The target is a DUF7793 domain-containing protein from Aureispira, or possibly one domain of it. Its binding site is mostly helical, with hydrophobic side chains lying among polar and positively charged ones.

Target sequence: MNIDYHTKEFTYTLRPNDIIEIKTHKNFDGNFKLEEVEENLRILDTLINCKPRCLILYFPDKYVNKNILKKYSSPPEHVVARAFLTQSFASKLIGNLYLTLINRFVKDEVPSKIFSKENEAVQWLETELSKKKKTL

Starting design, a 75-residue, three-helix minibinder: NPVELTPEQKREARKALREFVDSYDTDDFLEFADYFAEDFARKVREHPEDFSPEDRAMLEFAVDYFARAKAELQQ

Predicted starting complex, target first:
Amino acid sequence: MNIDYHTKEFTYTLRPNDIIEIKTHKNFDGNFKLEEVEENLRILDTLINCKPRCLILYFPDKYVNKNILKKYSSPPEHVVARAFLTQSFASKLIGNLYLTLINRFVKDEVPSKIFSKENEAVQWLETELSKKKKTL
Amino acid sequence: NPVELTPEQKREARKALREFVDSYDTDDFLEFADYFAEDFARKVREHPEDFSPEDRAMLEFAVDYFARAKAELQQ
């Protein structure tokens, strides 16, 4: 059974397989706000609930301001891996720019990859989660 | 075989890259442009299986775009 939470900017869905989906709302105008960061991170931490989780983030087709991206670059505690899903050519390019910026802001952090297909992302995340559970 | 971006893909890429560059002051952009090119070259060398021919064409286009933008700023 999925568990859904909403902030002003995102819908979060906790799946049974410990994957948290993060999507912008359909009516999102592409302008993320710095003042929303704290609440967005608090809701995500609530869903993580101190357990190993993986993230799937669905990217919009627009660039996110680097100051906002910097605030989100460090993964929350207990996140094992992050998949960035891109639906278009433009969002794939933007996603690669994001990963480059993330690599500049954080050192040797949680594995992060870009995927065009959800089933491939889920398979990779389940593999990463399995690896982490083995080392516990 | 090499993959070339379509004219529509190039237009989309230029728009996204222009918006990205516009979000930086000049010094931050110059540093990022160099880092992006080096990071891409390293990733292709170490993990070629992570990049489709289309992915490579897209990222090479971005490297070239940033190189041209950098050259214009330094004139």

All structures and binding outcomes described here are computed, not measured. Residues belong to the binder unless identified as the target's.

## Variant 1: Tyr24Phe + Phe32Tyr

In the modelled complex, the Tyr24Phe + Phe32Tyr variant binds more favorably than the starting design and becomes the running best. On helix 2, Tyr32 keeps the packing against target Thr100 and Leu101 and adds a hydrogen bond to the backbone of target Leu97. Loop residue 24 retains target Lys66 but leaves target Leu101. The new hydroxyl may help, although neither substitution is tested alone.

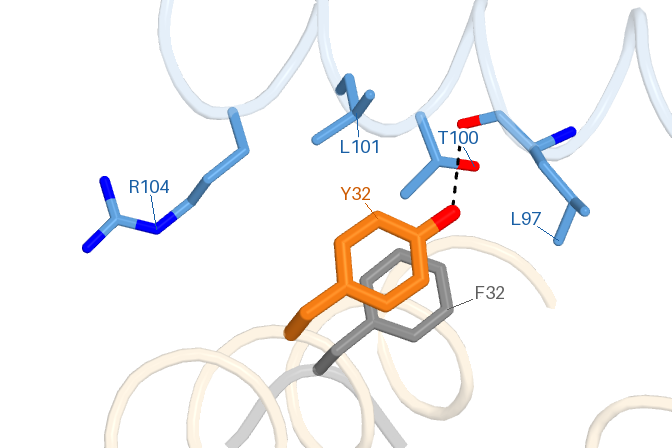
Phe32Tyr, with the old side chain gray, the new one orange, and target Leu97, Thr100, Leu101 and Arg104 blue. In every panel, a dashed line is a polar contact in that particular model; only those that persist from model to model count as bonds in the text.

## Variant 2: Leu17Tyr + Lys43Tyr

If the binder carries Leu17Tyr + Lys43Tyr, it is predicted to bind far less strongly. Beforehand, Leu17 on helix 1 rests against target Leu93 and Leu97, while Lys43 on helix 2 only grazes the target. Tyrosine may be too bulky at 17, but the variant cannot be placed reliably, so its contacts are unknown.

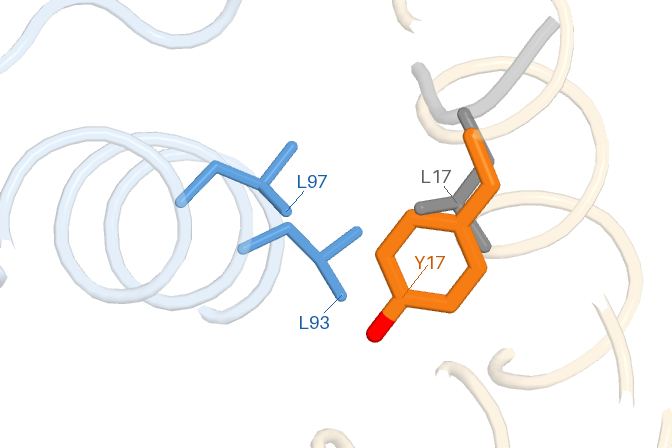
Leu17Tyr beside target Leu93 and Leu97.

## Variant 3: Phe24Met + Tyr32Phe

With Phe24Met + Tyr32Phe, predicted binding comes out about equal to that of the running best, which is retained. Residue 24 moves from target Lys66 to target Tyr63. Phe32 loses the hydrogen bond but packs against target Leu97, Thr100 and Leu101. New contacts from Ala16 and Phe20 to target Ile94 may compensate.

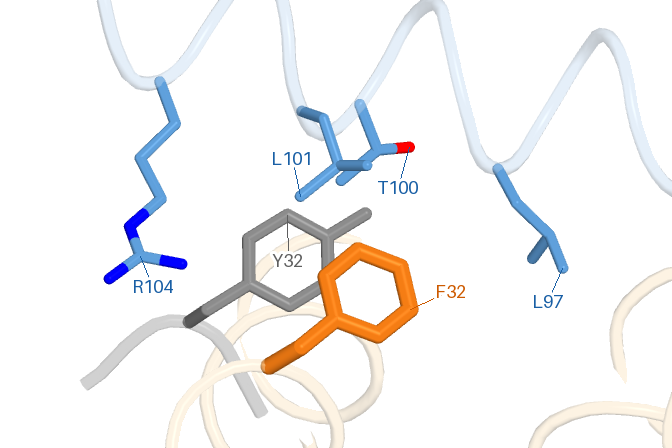
Tyr32Phe with target Leu97, Thr100, Leu101 and Arg104.

## Variant 4: Phe20Leu + Tyr35Glu + Met58Ile

The computed effect of Phe20Leu + Tyr35Glu + Met58Ile is roughly neutral, and the running best stands. On helix 1, the smaller Leu20 keeps target Tyr63 and Leu97 but loses target Lys66 and Leu101. On helix 2, Glu35 exchanges contact with target Thr100 and Asn103 for a salt bridge to target Arg104, perhaps offsetting the losses. On helix 3, Ile58 preserves methionine's contacts.

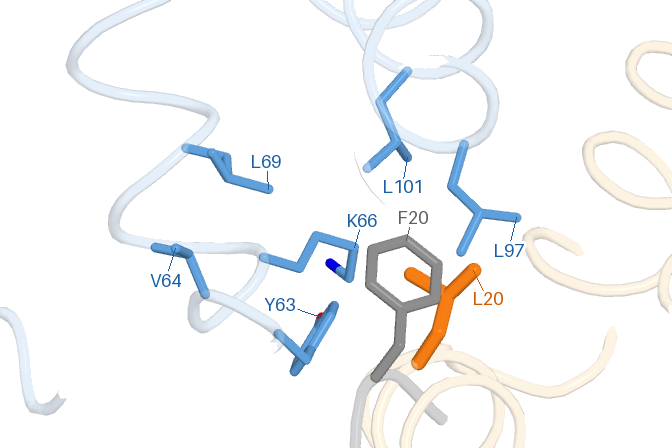
Phe20Leu among target Tyr63, Lys66, Leu97 and Leu101.

## Variant 5: Leu17Met + Phe36Asp

Against the running best, Leu17Met + Phe36Asp is predicted to be worse. Met17 reaches the same target leucines as Leu17, whereas Asp36 on helix 2 loses target Leu97 and keeps only target Thr100. Replacing a ring with a carboxylate beside a hydrophobic surface is the likelier cause.

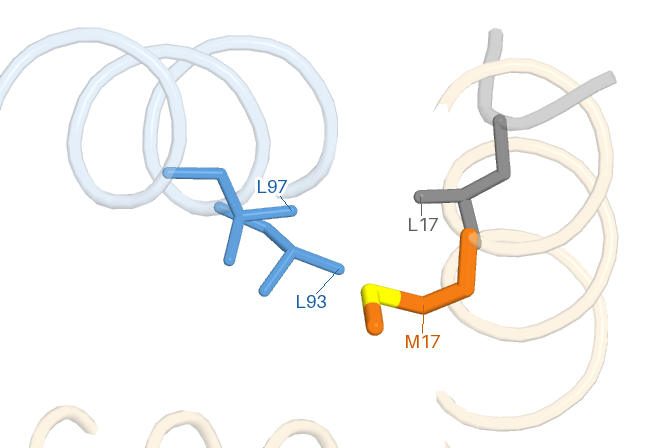
Leu17Met beside target Leu93 and Leu97.

## Variant 6: Phe24Leu + Asp55Glu

In the modelled complex, Phe24Leu + Asp55Glu binds less favorably than the running best. On helix 3, the longer Glu55 still touches target Lys92 but loses the salt bridge, suggesting that geometry matters as well as charge. Leu24 scarcely reaches target Lys66, and Phe20 loses target Tyr63 and Lys66.

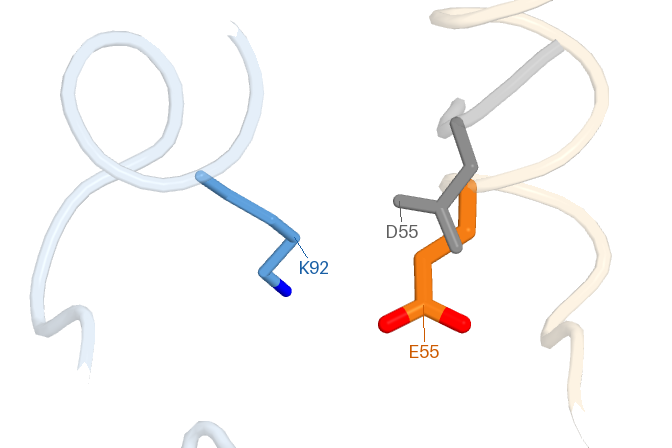
Asp55Glu beside target Lys92.

## Variant 7: Phe20Val + Tyr35Arg

Given Phe20Val + Tyr35Arg, the binder is expected to bind less strongly. Val20 loses target Lys66 and Leu101, as Leu20 does. Arg35 keeps target Thr100 but leaves target Asn103 and Arg104. Unlike Glu35, it offers no salt bridge in return, and target Arg104 may repel it.

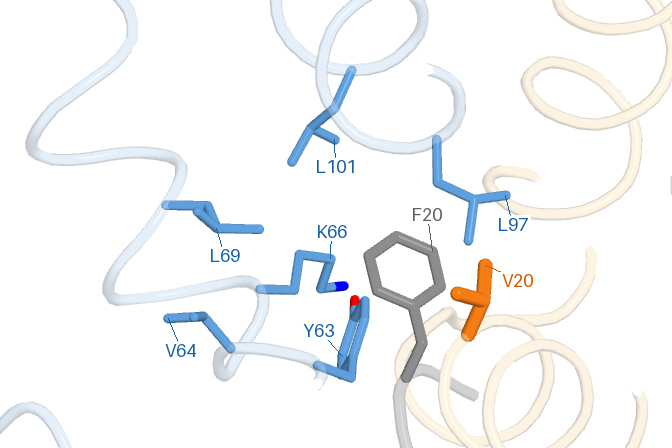
Phe20Val among target Tyr63, Lys66, Leu97 and Leu101.

## Variant 8: Tyr32Leu + Leu59Phe

With Tyr32Leu + Leu59Phe, computed binding is about level with the running best, and the pair is not adopted. Leu32 gives up tyrosine's hydrogen bond and packing partners for target Arg104 and Phe105. Residue 59 on helix 3 stays against target Asn96. Phe36 gains target Leu101, possibly covering for the lost ring.

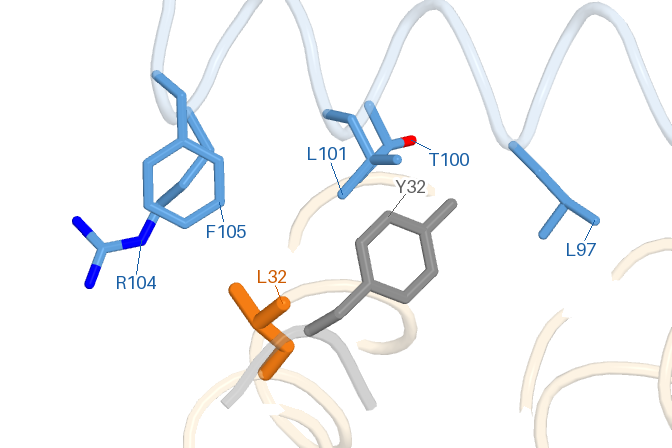
Tyr32Leu with target Leu97, Thr100, Leu101, Arg104 and Phe105.

## Variant 9: Glu31Asp + Asp55Tyr

The predicted effect of Glu31Asp + Asp55Tyr is unfavorable. Asp31 on helix 2 maintains the salt bridge to target Arg104. Tyr55 packs against target Lys92 and hydrogen-bonds to target Asn96, but offers no countercharge. As in variant 6, losing the salt bridge at 55 may be responsible.

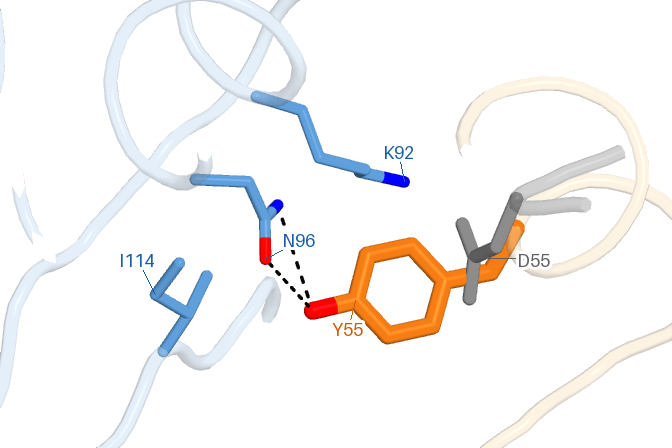
Asp55Tyr with target Lys92, Asn96 and Ile114.

## Variant 10: Ala16Ile + Phe51Tyr

Relative to the running best, Ala16Ile + Phe51Tyr is predicted to be better and is carried forward. Ala16 on helix 1 hardly reaches the target, whereas Ile16 sits against target Ala90, Leu93 and Ile94. Loop residue 51 goes from no lasting contact to brushing target Asn96. The added hydrophobic packing is a plausible explanation, though it is not isolated.

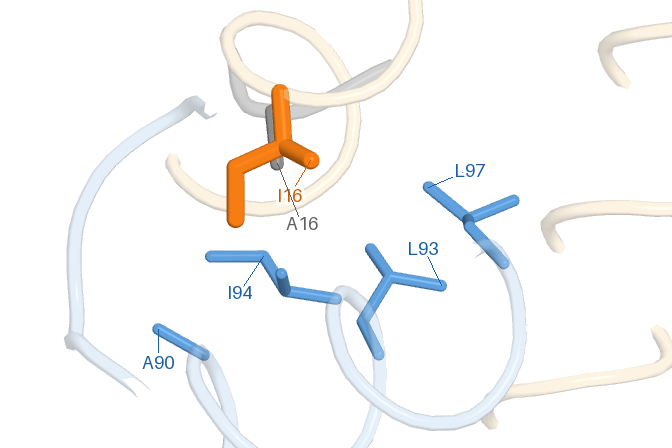
Ala16Ile with target Ala90, Leu93, Ile94 and Leu97.

## Variant 11: Glu19Leu + Glu31Arg + Leu59Val

In the modelled complex, Glu19Leu + Glu31Arg + Leu59Val binds more favorably and becomes the running best. Leu19 on helix 1 meets target Tyr63 as glutamate does, but with a nonpolar surface that may suit the ring better. Arg31 loses the salt bridge to target Arg104, and Val59 withdraws from target Asn96.

Contacts along helix 2 also shift. Tyr32 loses its hydrogen bond and now lies against target Arg104 and Phe105, Tyr35 hydrogen-bonds to the backbone of target Arg104, and Asp39 meets target Thr100 and Asn103. No single substitution can be credited.

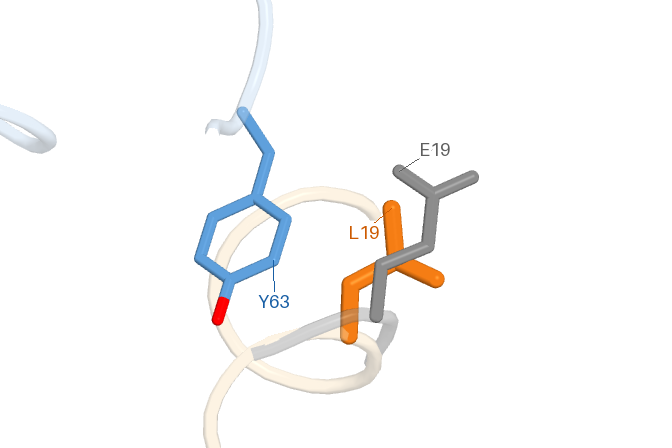
Glu19Leu beside target Tyr63.

## Variant 12: Ala13Lys + Phe66Tyr

If Ala13Lys + Phe66Tyr is introduced, the binder is predicted to bind far less strongly. In the running best, Ala13 on helix 1 lies against target Phe89, and Phe66 on helix 3 skims target Leu97. A long, charged lysine may not fit at 13, but there is no dependable model of this complex to confirm it.

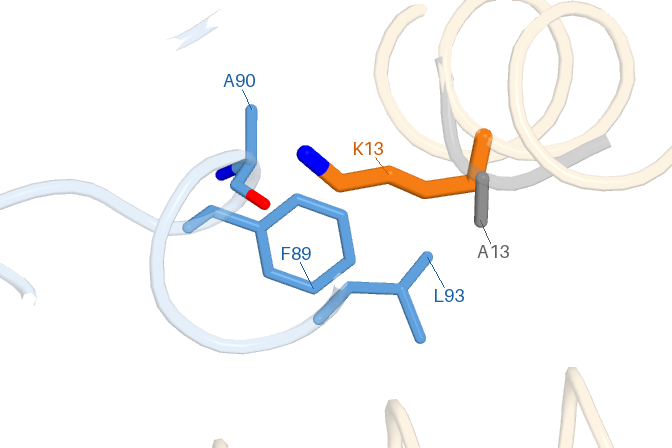
Ala13Lys, overlaid on the earlier design's pose, with target Phe89, Ala90 and Leu93.

## Variant 13: Phe20Arg + Ser23Tyr

With Phe20Arg + Ser23Tyr, predicted binding comes out far weaker. Arg20 hydrogen-bonds to target Tyr63 but abandons target Leu97 and Leu101, which are poor partners for a charged group. Tyr23, also on helix 1, still touches target Lys66 but loses the backbone hydrogen bond to it. Both losses may contribute.

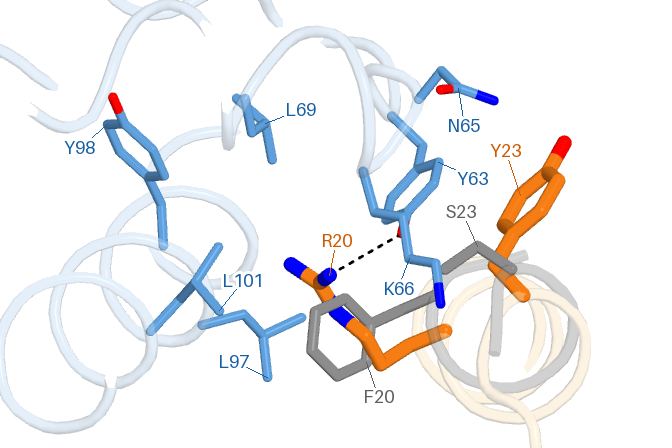
Phe20Arg + Ser23Tyr among target Tyr63, Lys66, Leu97 and Leu101.

## Variant 14: Leu17Phe + Tyr35Asp

The computed effect of Leu17Phe + Tyr35Asp is strongly unfavorable. Phe17 keeps target Leu97 but loses target Leu93. Asp35 forms a salt bridge to target Arg104 in place of hydrogen bonds to the backbone of target Asn103 and Arg104, and Asp39 loses its hydrogen bonds too. The new charge pairing apparently cannot make up the difference.

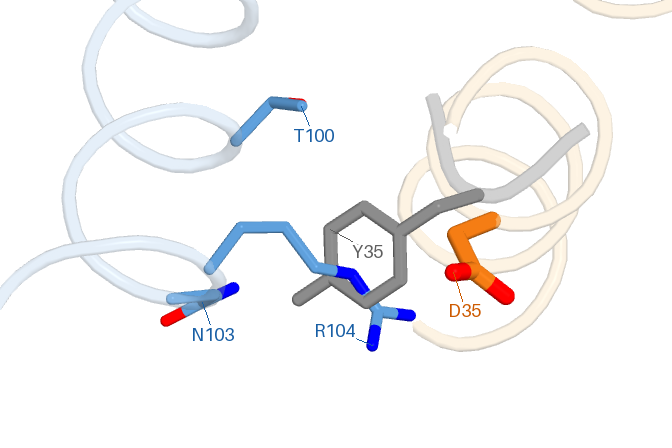
Tyr35Asp with target Thr100, Asn103 and Arg104.

## Variant 15: Phe24Leu + Tyr32Leu

Against the running best, Phe24Leu + Tyr32Leu is predicted to be far worse. Leu24 stays on target Lys66, while Leu32 trades target Phe105 for target Thr100 and Leu101. Since Leu32 is tolerated in variant 8, the cost may come from Leu24 or from the altered surroundings, where Tyr35 and Asp39 lose hydrogen bonds to target Arg104 and Thr100, respectively.

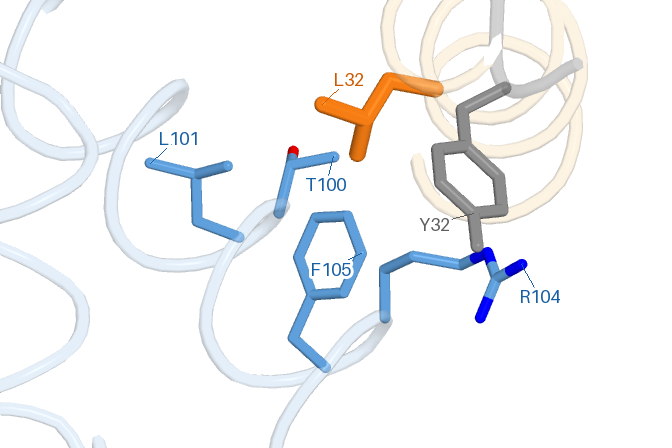
Tyr32Leu with target Thr100, Leu101, Arg104 and Phe105.

## Variant 16: Leu19Glu + Phe24Leu + Phe40Tyr

In the modelled complex, Leu19Glu + Phe24Leu + Phe40Tyr binds less favorably than the running best. Phe40 on helix 2 contacts target Leu93, Asn96 and Leu97, but Tyr40 makes no persistent contact, perhaps because its hydroxyl is hard to bury. Glu19 only brushes target Tyr63, while Leu24 keeps target Lys66.

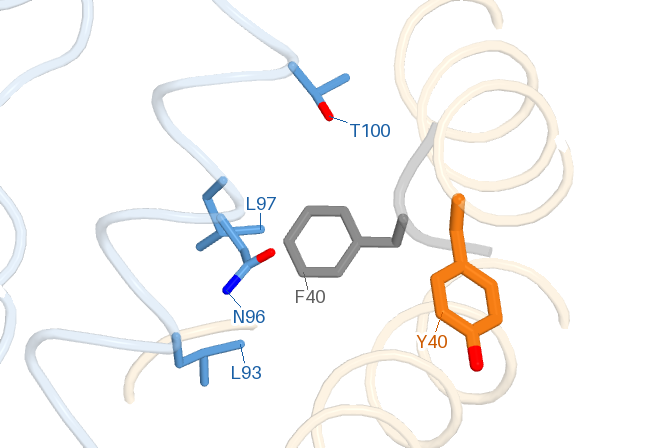
Phe40Tyr with target Leu93, Asn96, Leu97 and Thr100.

## Final design

The overall best is variant 11, which carries Ala16Ile + Glu19Leu + Tyr24Phe + Glu31Arg + Phe32Tyr + Phe51Tyr + Leu59Val. It is predicted to bind far better than the starting design, and its interface is modelled with confidence.

Final sequence: NPVELTPEQKREARKILRLFVDSFDTDDFLRYADYFAEDFARKVREHPEDYSPEDRAMVEFAVDYFARAKAELQQ

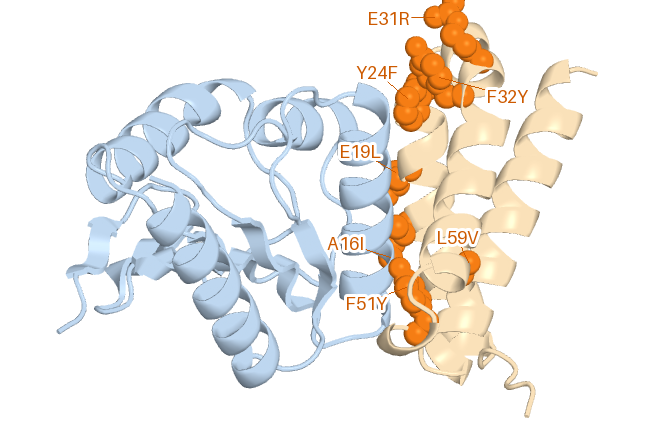
The final complex, with the target pale blue, the binder pale orange, and side chains that differ from the start as orange spheres.

## What the predictions favor

The predictions favor hydrophobic coverage of target Phe89, Leu93, Ile94, Leu97 and Leu101, supplied by a small Ala13, aliphatic Ile16, Leu17 and Met58, and aromatic Phe20 and Phe40. Alongside, Leu19 covers target Tyr63, and rings at 24, 32 and 36 meet target Lys66, Phe105 and Thr100, respectively. Among polar contacts, they favor Asp55 paired with target Lys92, and hydrogen bonds from Tyr35 and Asp39 around target Thr100, Asn103 and Arg104. A salt bridge from position 31 appears dispensable.

They disfavor aromatics at 17, charges at 13, 20 or 36, leucine at 24, arginine or aspartate at 35, tyrosine at 40, and replacement of Asp55. Each of these cautions is an inference from substitutions made in combination.